Biochemist: How does a small protein grip a surface where greasy side chains lie among acidic ones and exposed backbone that water can satisfy? That is the problem posed by this chemotaxis phosphatase CheX-like domain-containing protein from Synergistales.

The target sequence is: MADTATITKIVNSFAGALIGVCKNLGISAVLDKSEISPETKAPNNRAAALIGFVTSTVNGTIGLLADEQAFSEIVTTMSGGAVNPDFNDPLAMSAFGELTNMISGQAFIKFNEKEISITPPQLLTGEFIVAVPSAEDAVRSFTIPFKLDTGSKLYLVLALNA

The starting minibinder is: DKERVIERLKFVFLGYNIEDIEFYDIKKEGDKWIVYARDKDRGYEWRIEYEEKPGHPNIFRVDIYEIRR

The two are predicted to dock like this:
Amino acid sequence: MADTATITKIVNSFAGALIGVCKNLGISAVLDKSEISPETKAPNNRAAALIGFVTSTVNGTIGLLADEQAFSEIVTTMSGGAVNPDFNDPLAMSAFGELTNMISGQAFIKFNEKEISITPPQLLTGEFIVAVPSAEDAVRSFTIPFKLDTGSKLYLVLALNA
Amino acid sequence: DKERVIERLKFVFLGYNIEDIEFYDIKKEGDKWIVYARDKDRGYEWRIEYEEKPGHPNIFRVDIYEIRR
Repeated sequence: MADTATITKIVNSFAGALIGVCKNLGISAVLDKSEISPETKAPNNRAAALIGFVTSTVNGTIGLLADEQAFSEIVTTMSGGAVNPDFNDPLAMSAFGELTNMISGQAFIKFNEKEISITPPQLLTGEFIVAVPSAEDAVRSFTIPFKLDTGSKLYLVLALNA
Repeated sequence: DKERVIERLKFVFLGYNIEDIEFYDIKKEGDKWIVYARDKDRGYEWRIEYEEKPGHPNIFRVDIYEIRR
């Protein structure tokens, strides 16, 4: 059973990990506190990477969602310009998935639980990808909005079962 | 096949209790799957277009359109 302290800890671990991992890659991401809301939809996303996880205290799914401009910036930066940021290019989608793996890895180090299992990322593209708030208490979902230097949007969604 | 499509679409509904989503129609049109779903709790309905990337089983495209009465 996850309590409020555990939920706060994992949310903070992922937010910090996103900022830190992006910084190490040369990508500036800042939390957009003005957009934080229980009703925040993550609109206009063109790519998502979804990772399932299980720990001793909390389970769930992590989603990294990016608009077109954020996806382009991430792929270009991670590849040093060698990979075209095309949603139809498997290398571009794989780079986006790798960022999500790196964020998850760092987040779980910061979370500091003993037994952690994660899935490989499921990579999703489309013209209408939206994180929709839960209507029930059984799944607690948190959308953490980030803004990149270019003004593009990156969203971290944690859907927690506990 | 149908079962794989449904399982992946459940991932797309982050933040939903998946028991509140009903997938009530699924049909294949060429290389795409057209899936109809409803939110039993709030009554929203969606038309979902799903397509897997050939040769890359972990990459798929999803386009979700809200159906309005």

Structural biologist: The binder pairs a strand with the backbone of target Leu123 and Thr125, while its loops reach hydrophobic patches around Leu50 and Pro90. All structures and outcomes here are computed, not measured.

Biochemist: Binder Arg61, on that strand, touches target Thr125 and Gly126 and salt-bridges Glu127, but lies near Arg46. Where does Arg61 to Glu land relative to the start?

Structural biologist: On par in the prediction, so we keep Arg61. Glu retains only the Thr125 contact. Losing the salt bridge may offset relief from the like charge.

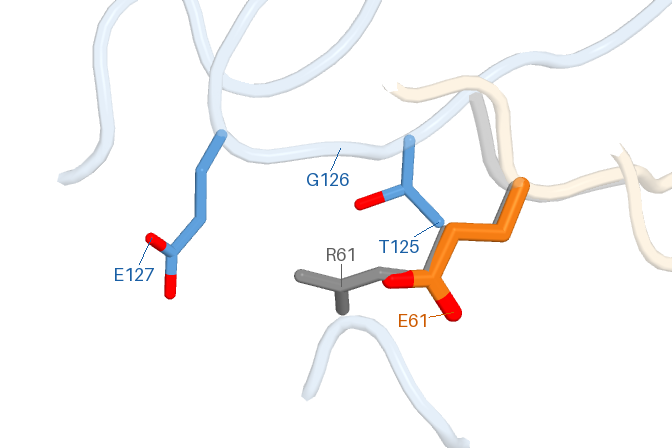
Binder Arg61 to Glu beside target Thr125, Gly126 and Glu127, with the old side chain gray, the new one orange and target residues blue. Dashes in these pictures mark polar contacts in a single prediction; the discussion ignores those that don't recur across predictions.

Biochemist: In the binder's loops, Asn17 grazes target Ala138 and Val139, while Lys53 touches Pro90 and hydrogen-bonds to Asn88's backbone. Does Asn17 to Gly with Lys53 to Arg make a poorer binder?

Structural biologist: Yes, it is predicted to be poorer. No reliable binding arrangement emerges, and neither replacement can be singled out.

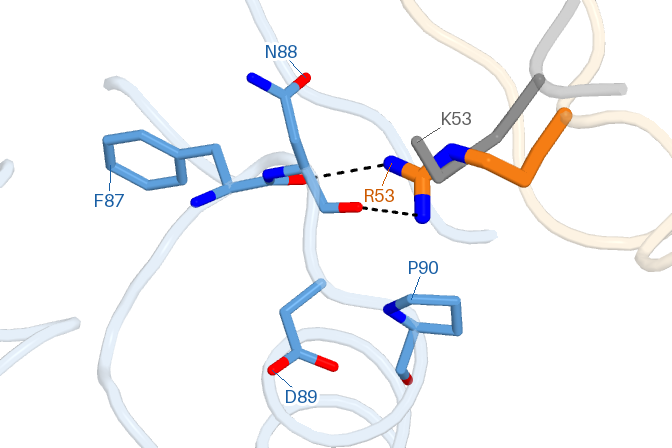
Binder Lys53 to Arg near target Asn88 and Pro90.

Biochemist: Phe11, in the binder's first helix, rests against target Leu50. Hypothetically, would Phe11 to Lys make binding worse or better?

Structural biologist: Far better, by prediction, making this the best design so far. Lys only brushes Leu50 and Gln122, but binder Phe13 gains contact with target Ala131, and binder Arg42 salt-bridges Asp137. Removing the ring perhaps lets the binder settle differently.

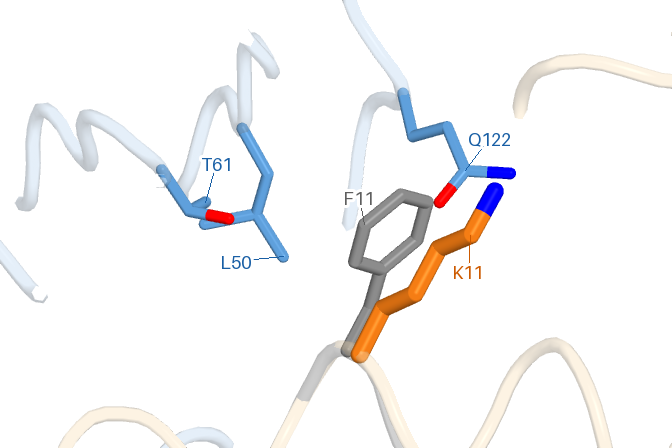
Binder Phe11 to Lys near target Leu50, Thr61 and Gln122.

Biochemist: On the binder's pairing strand, Ile59 touches target Pro90, Met93 and Leu123, and Asp63 hydrogen-bonds to Glu127's backbone. Should I order Ile59 to Thr with Asp63 to Asn?

Structural biologist: Predicted binding improves, so both are carried forward. Thr59 keeps only Leu123, while Asn63 bonds to the backbones of Glu127 and Phe128. Binder Val12 and Leu14 gain backbone bonds to Ala131, though Lys53 loses contacts. Removing negative charge beside Glu127 may help, but the replacements aren't separated.

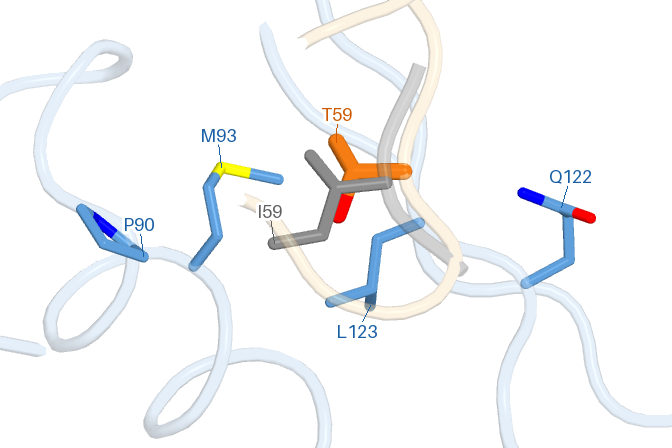
Binder Ile59 to Thr near target Pro90, Met93 and Leu123.

Biochemist: Binder loop residue Tyr16 lies against target Ala131, Val132 and Pro133. Is Tyr16 to Arg predicted to bind better?

Structural biologist: No, far worse, and the model cannot place the binder with confidence. A flexible, charged side chain probably covers this nonpolar stretch less well than a ring.

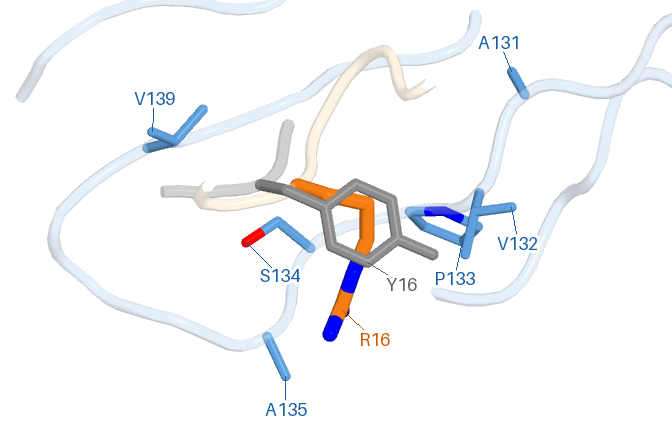
Binder Tyr16 to Arg beside target Ala131, Val132 and Pro133.

Biochemist: Nearby, binder Leu14 nestles among target Leu50, Val130, Val132 and Val157, with a backbone bond to Ala131. How does Leu14 to Phe alter recognition?

Structural biologist: Modelled recognition worsens greatly. The ring reaches Leu50, Thr61, Gly63, Val157 and Ala159, but binder residues 12 and 14 lose their backbone bonds to Ala131. The bulk may displace the loop.

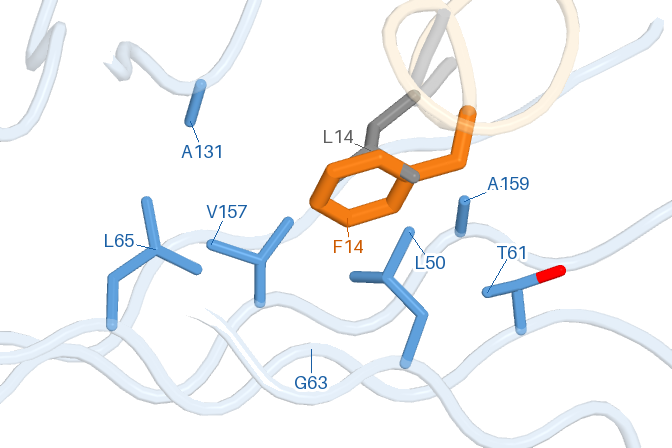
Binder Leu14 to Phe among target Leu50, Thr61, Val157 and Ala159.

Biochemist: Binder Val12, in the helix, touches target Leu124 and bonds to Ala131's backbone; Asn63 bonds to Glu127 and Phe128. Where does Val12 to Leu with Asn63 to Gly land?

Structural biologist: Far below the best design so far in prediction, with no dependable complex. Glycine removes the amide and could loosen the strand, but Leu12 may contribute.

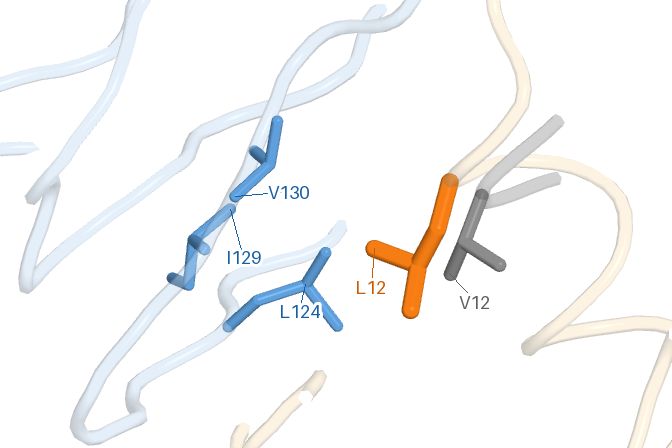
Binder Val12 to Leu near target Leu124, Ile129 and Val130.

Biochemist: Trp46, on the binder's third strand, just skims target Ala131. Is Trp46 to Phe a poorer binder?

Structural biologist: No, it is predicted to be equivalent, and Trp46 stays. Phe skims Ala131 too, and binder Ile64 gains contact there. Ring size seems unimportant at this fringe.

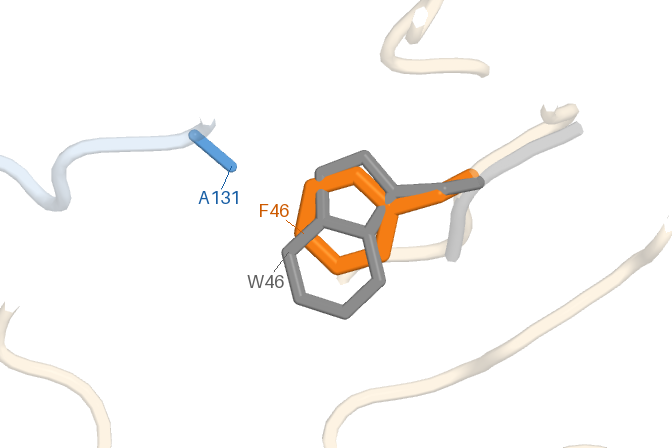
Binder Trp46 to Phe near target Ala131.

Biochemist: Binder Leu14 occupies the Leu50 patch, while loop residue His56 touches target Asn88, Asp89 and Pro90 and bonds to Asn88's backbone. Would Leu14 to Tyr with His56 to Trp help or hurt?

Structural biologist: Neither, by prediction, so neither is kept. Tyr14 reaches Thr61 and Ala159 but loses the Ala131 backbone bond. Trp56 gives up its hydrogen bond and adds Met93. A gain at one position could mask a loss at the other.

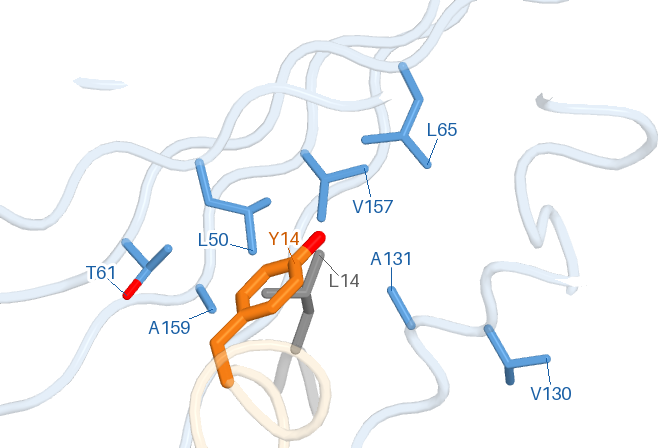
Binder Leu14 to Tyr among target Leu50, Thr61, Ala131 and Ala159.

Biochemist: Binder loop residue Phe13 touches target Ala131, and Tyr44, on the third strand, leans on Asp137 and hydrogen-bonds to it. Is Phe13 to Tyr with Tyr44 to Phe worth ordering?

Structural biologist: Predicted binding drops sharply. Tyr13 still touches Ala131, but Phe44 has no hydroxyl for Asp137 and hardly reaches it. Binder Leu14 also leaves Leu50. The missing hydroxyl is a plausible cause, though not an isolated one.

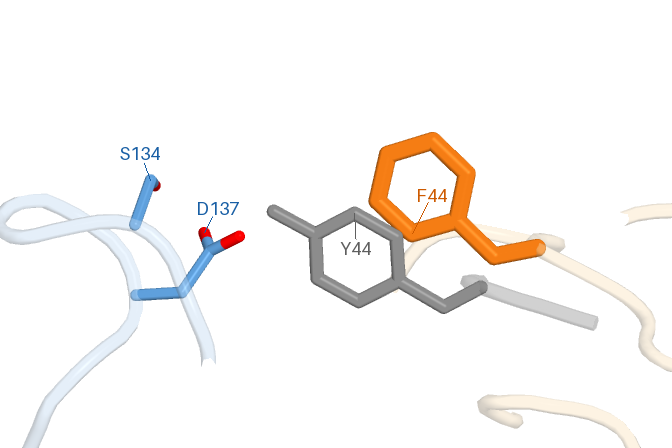
Binder Tyr44 to Phe near target Ser134 and Asp137.

Biochemist: Tyr65, on the binder's pairing strand, sits against target Phe128. Is Tyr65 to Val predicted to be better?

Structural biologist: No, much worse, and the docking becomes uncertain. Valine is probably too short to replace the contact between rings.

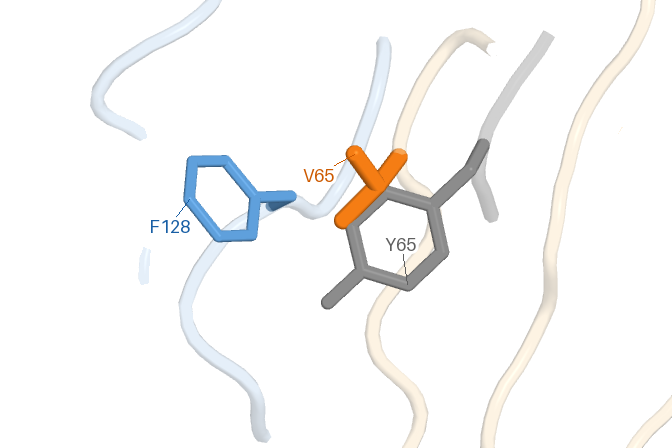
Binder Tyr65 to Val beside target Phe128.

Biochemist: How does binder Leu14 to Val alter recognition, given leucine's contacts with target Leu50, Val130, Val132 and Val157?

Structural biologist: Predicted recognition is far worse, with no convincing placement. Valine may fall short of the patch. Since Phe also fares badly, shape seems to matter beyond hydrophobicity.

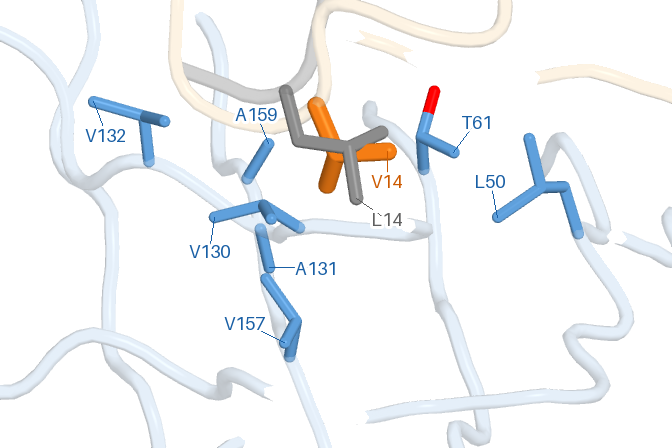
Binder Leu14 to Val near target Leu50, Val130, Val132 and Val157.

Biochemist: Binder Asn63 bonds to the backbones of target Glu127 and Phe128. Where does Asn63 to Lys land?

Structural biologist: Far below the best design so far, as computed. Lys touches Glu127, but those bonds vanish and no salt bridge forms. A short amide apparently fits where an opposite charge does not.

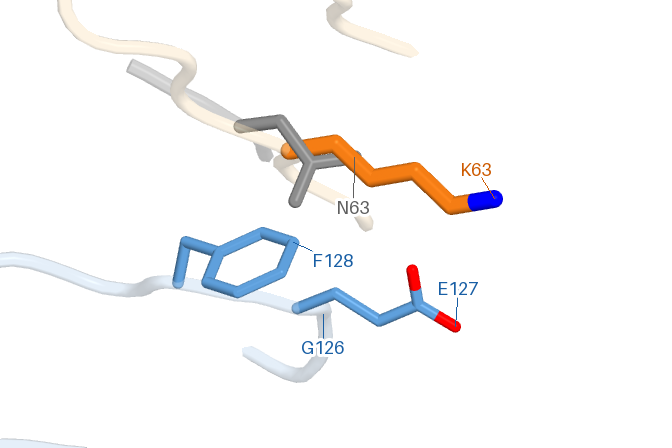
Binder Asn63 to Lys beside target Glu127 and Phe128.

Biochemist: Binder Arg8, in the helix, now only grazes target Gln122, and loop residue Ile18 has no lasting target contact. Is Arg8 to His with Ile18 to Ser poorer?

Structural biologist: Yes, far poorer in prediction. His8 hydrogen-bonds to Gln122 and Ser18 stays clear, but binder Lys11 loses its Gln122 contact, and Val12 and Phe13 lose Ala131. The replaced residues' own contacts don't explain this.

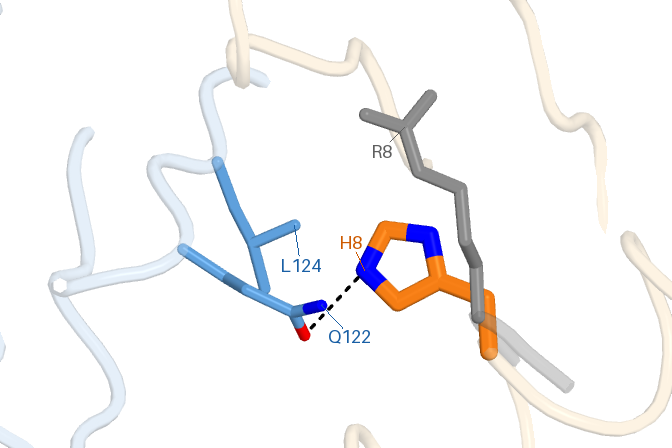
Binder Arg8 to His near target Gln122 and Leu124.

Biochemist: Binder His56 touches target Asn88, Asp89 and Pro90, and bonds to Asn88's backbone. Would His56 to Phe make binding worse or better?

Structural biologist: Better, by prediction, and it becomes the best design so far. Phe loses the hydrogen bond but keeps those neighbors and adds Met93, so a nonpolar ring probably suits this patch. Binder Lys11 gains a bond to Gln122, while Val12 and Leu14 now bond to Val132's backbone, with Val12 releasing Ala131.

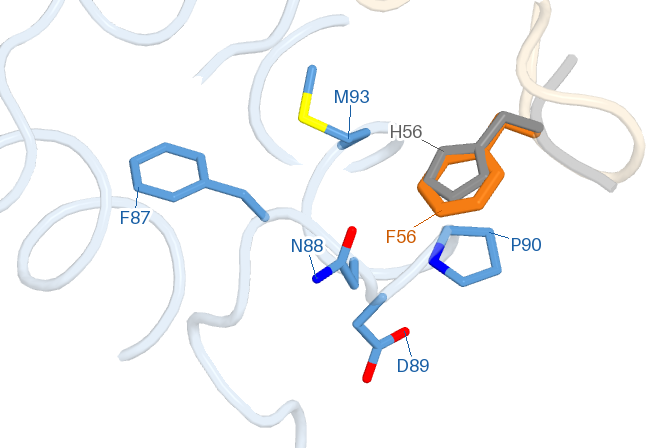
Binder His56 to Phe beside target Asn88, Asp89, Pro90 and Met93.

Biochemist: Binder Tyr16 touches target Val132 and Ser134; strand residue Val62 touches Val130 and pairs with Thr125's backbone. Should I order Tyr16 to Gln with Val62 to Tyr?

Structural biologist: Expected binding falls steeply, leaving no trustworthy complex. Losing the ring at 16 echoes the Arg mutant, and Tyr62 may crowd the paired strands; either could be responsible.

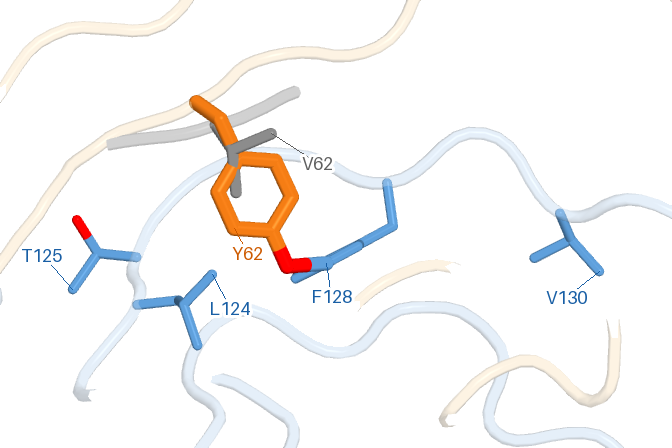
Binder Val62 to Tyr near target Leu124, Thr125, Phe128 and Val130.

Biochemist: Which design comes out best overall?

Structural biologist: The one carrying Phe11 to Lys, His56 to Phe, Ile59 to Thr and Asp63 to Asn. It has a confidently modelled interface and is predicted to bind far better than the start.

Its sequence is: DKERVIERLKKVFLGYNIEDIEFYDIKKEGDKWIVYARDKDRGYEWRIEYEEKPGFPNTFRVNIYEIRR

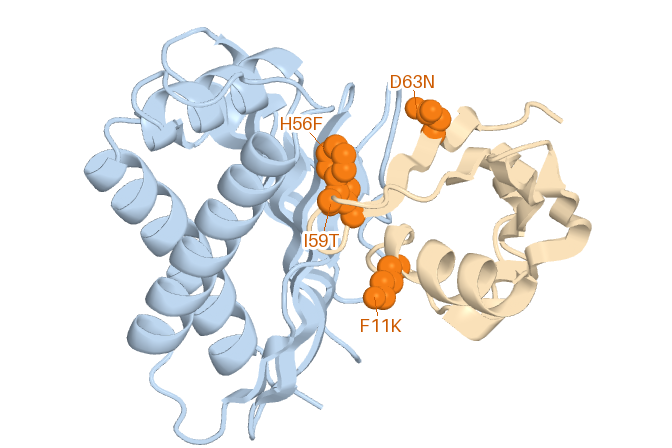
The final complex, with the target pale blue, the binder pale orange and side chains differing from the start as orange spheres.

Biochemist: So what does this target want?

Structural biologist: The predictions favor backbone pairing, from binder residues 58 to 64 onto target Leu123, Thr125 and Ile129, and from residues 12 and 14 onto Val132. Around that, they favor binder Leu14 against Leu50 and Val157, and aromatic rings at 16 against Val132, at 56 against Pro90 and Met93, and at 65 against Phe128. Binder position 63 prefers a short amide facing the backbone of Glu127 and Phe128, and position 11 prefers Lys to Phe. Positions 46 and 61 tolerate the replacements tried. The predictions argue against Val or Phe at 14, Lys at 63, and giving up the rings at 16 or 65.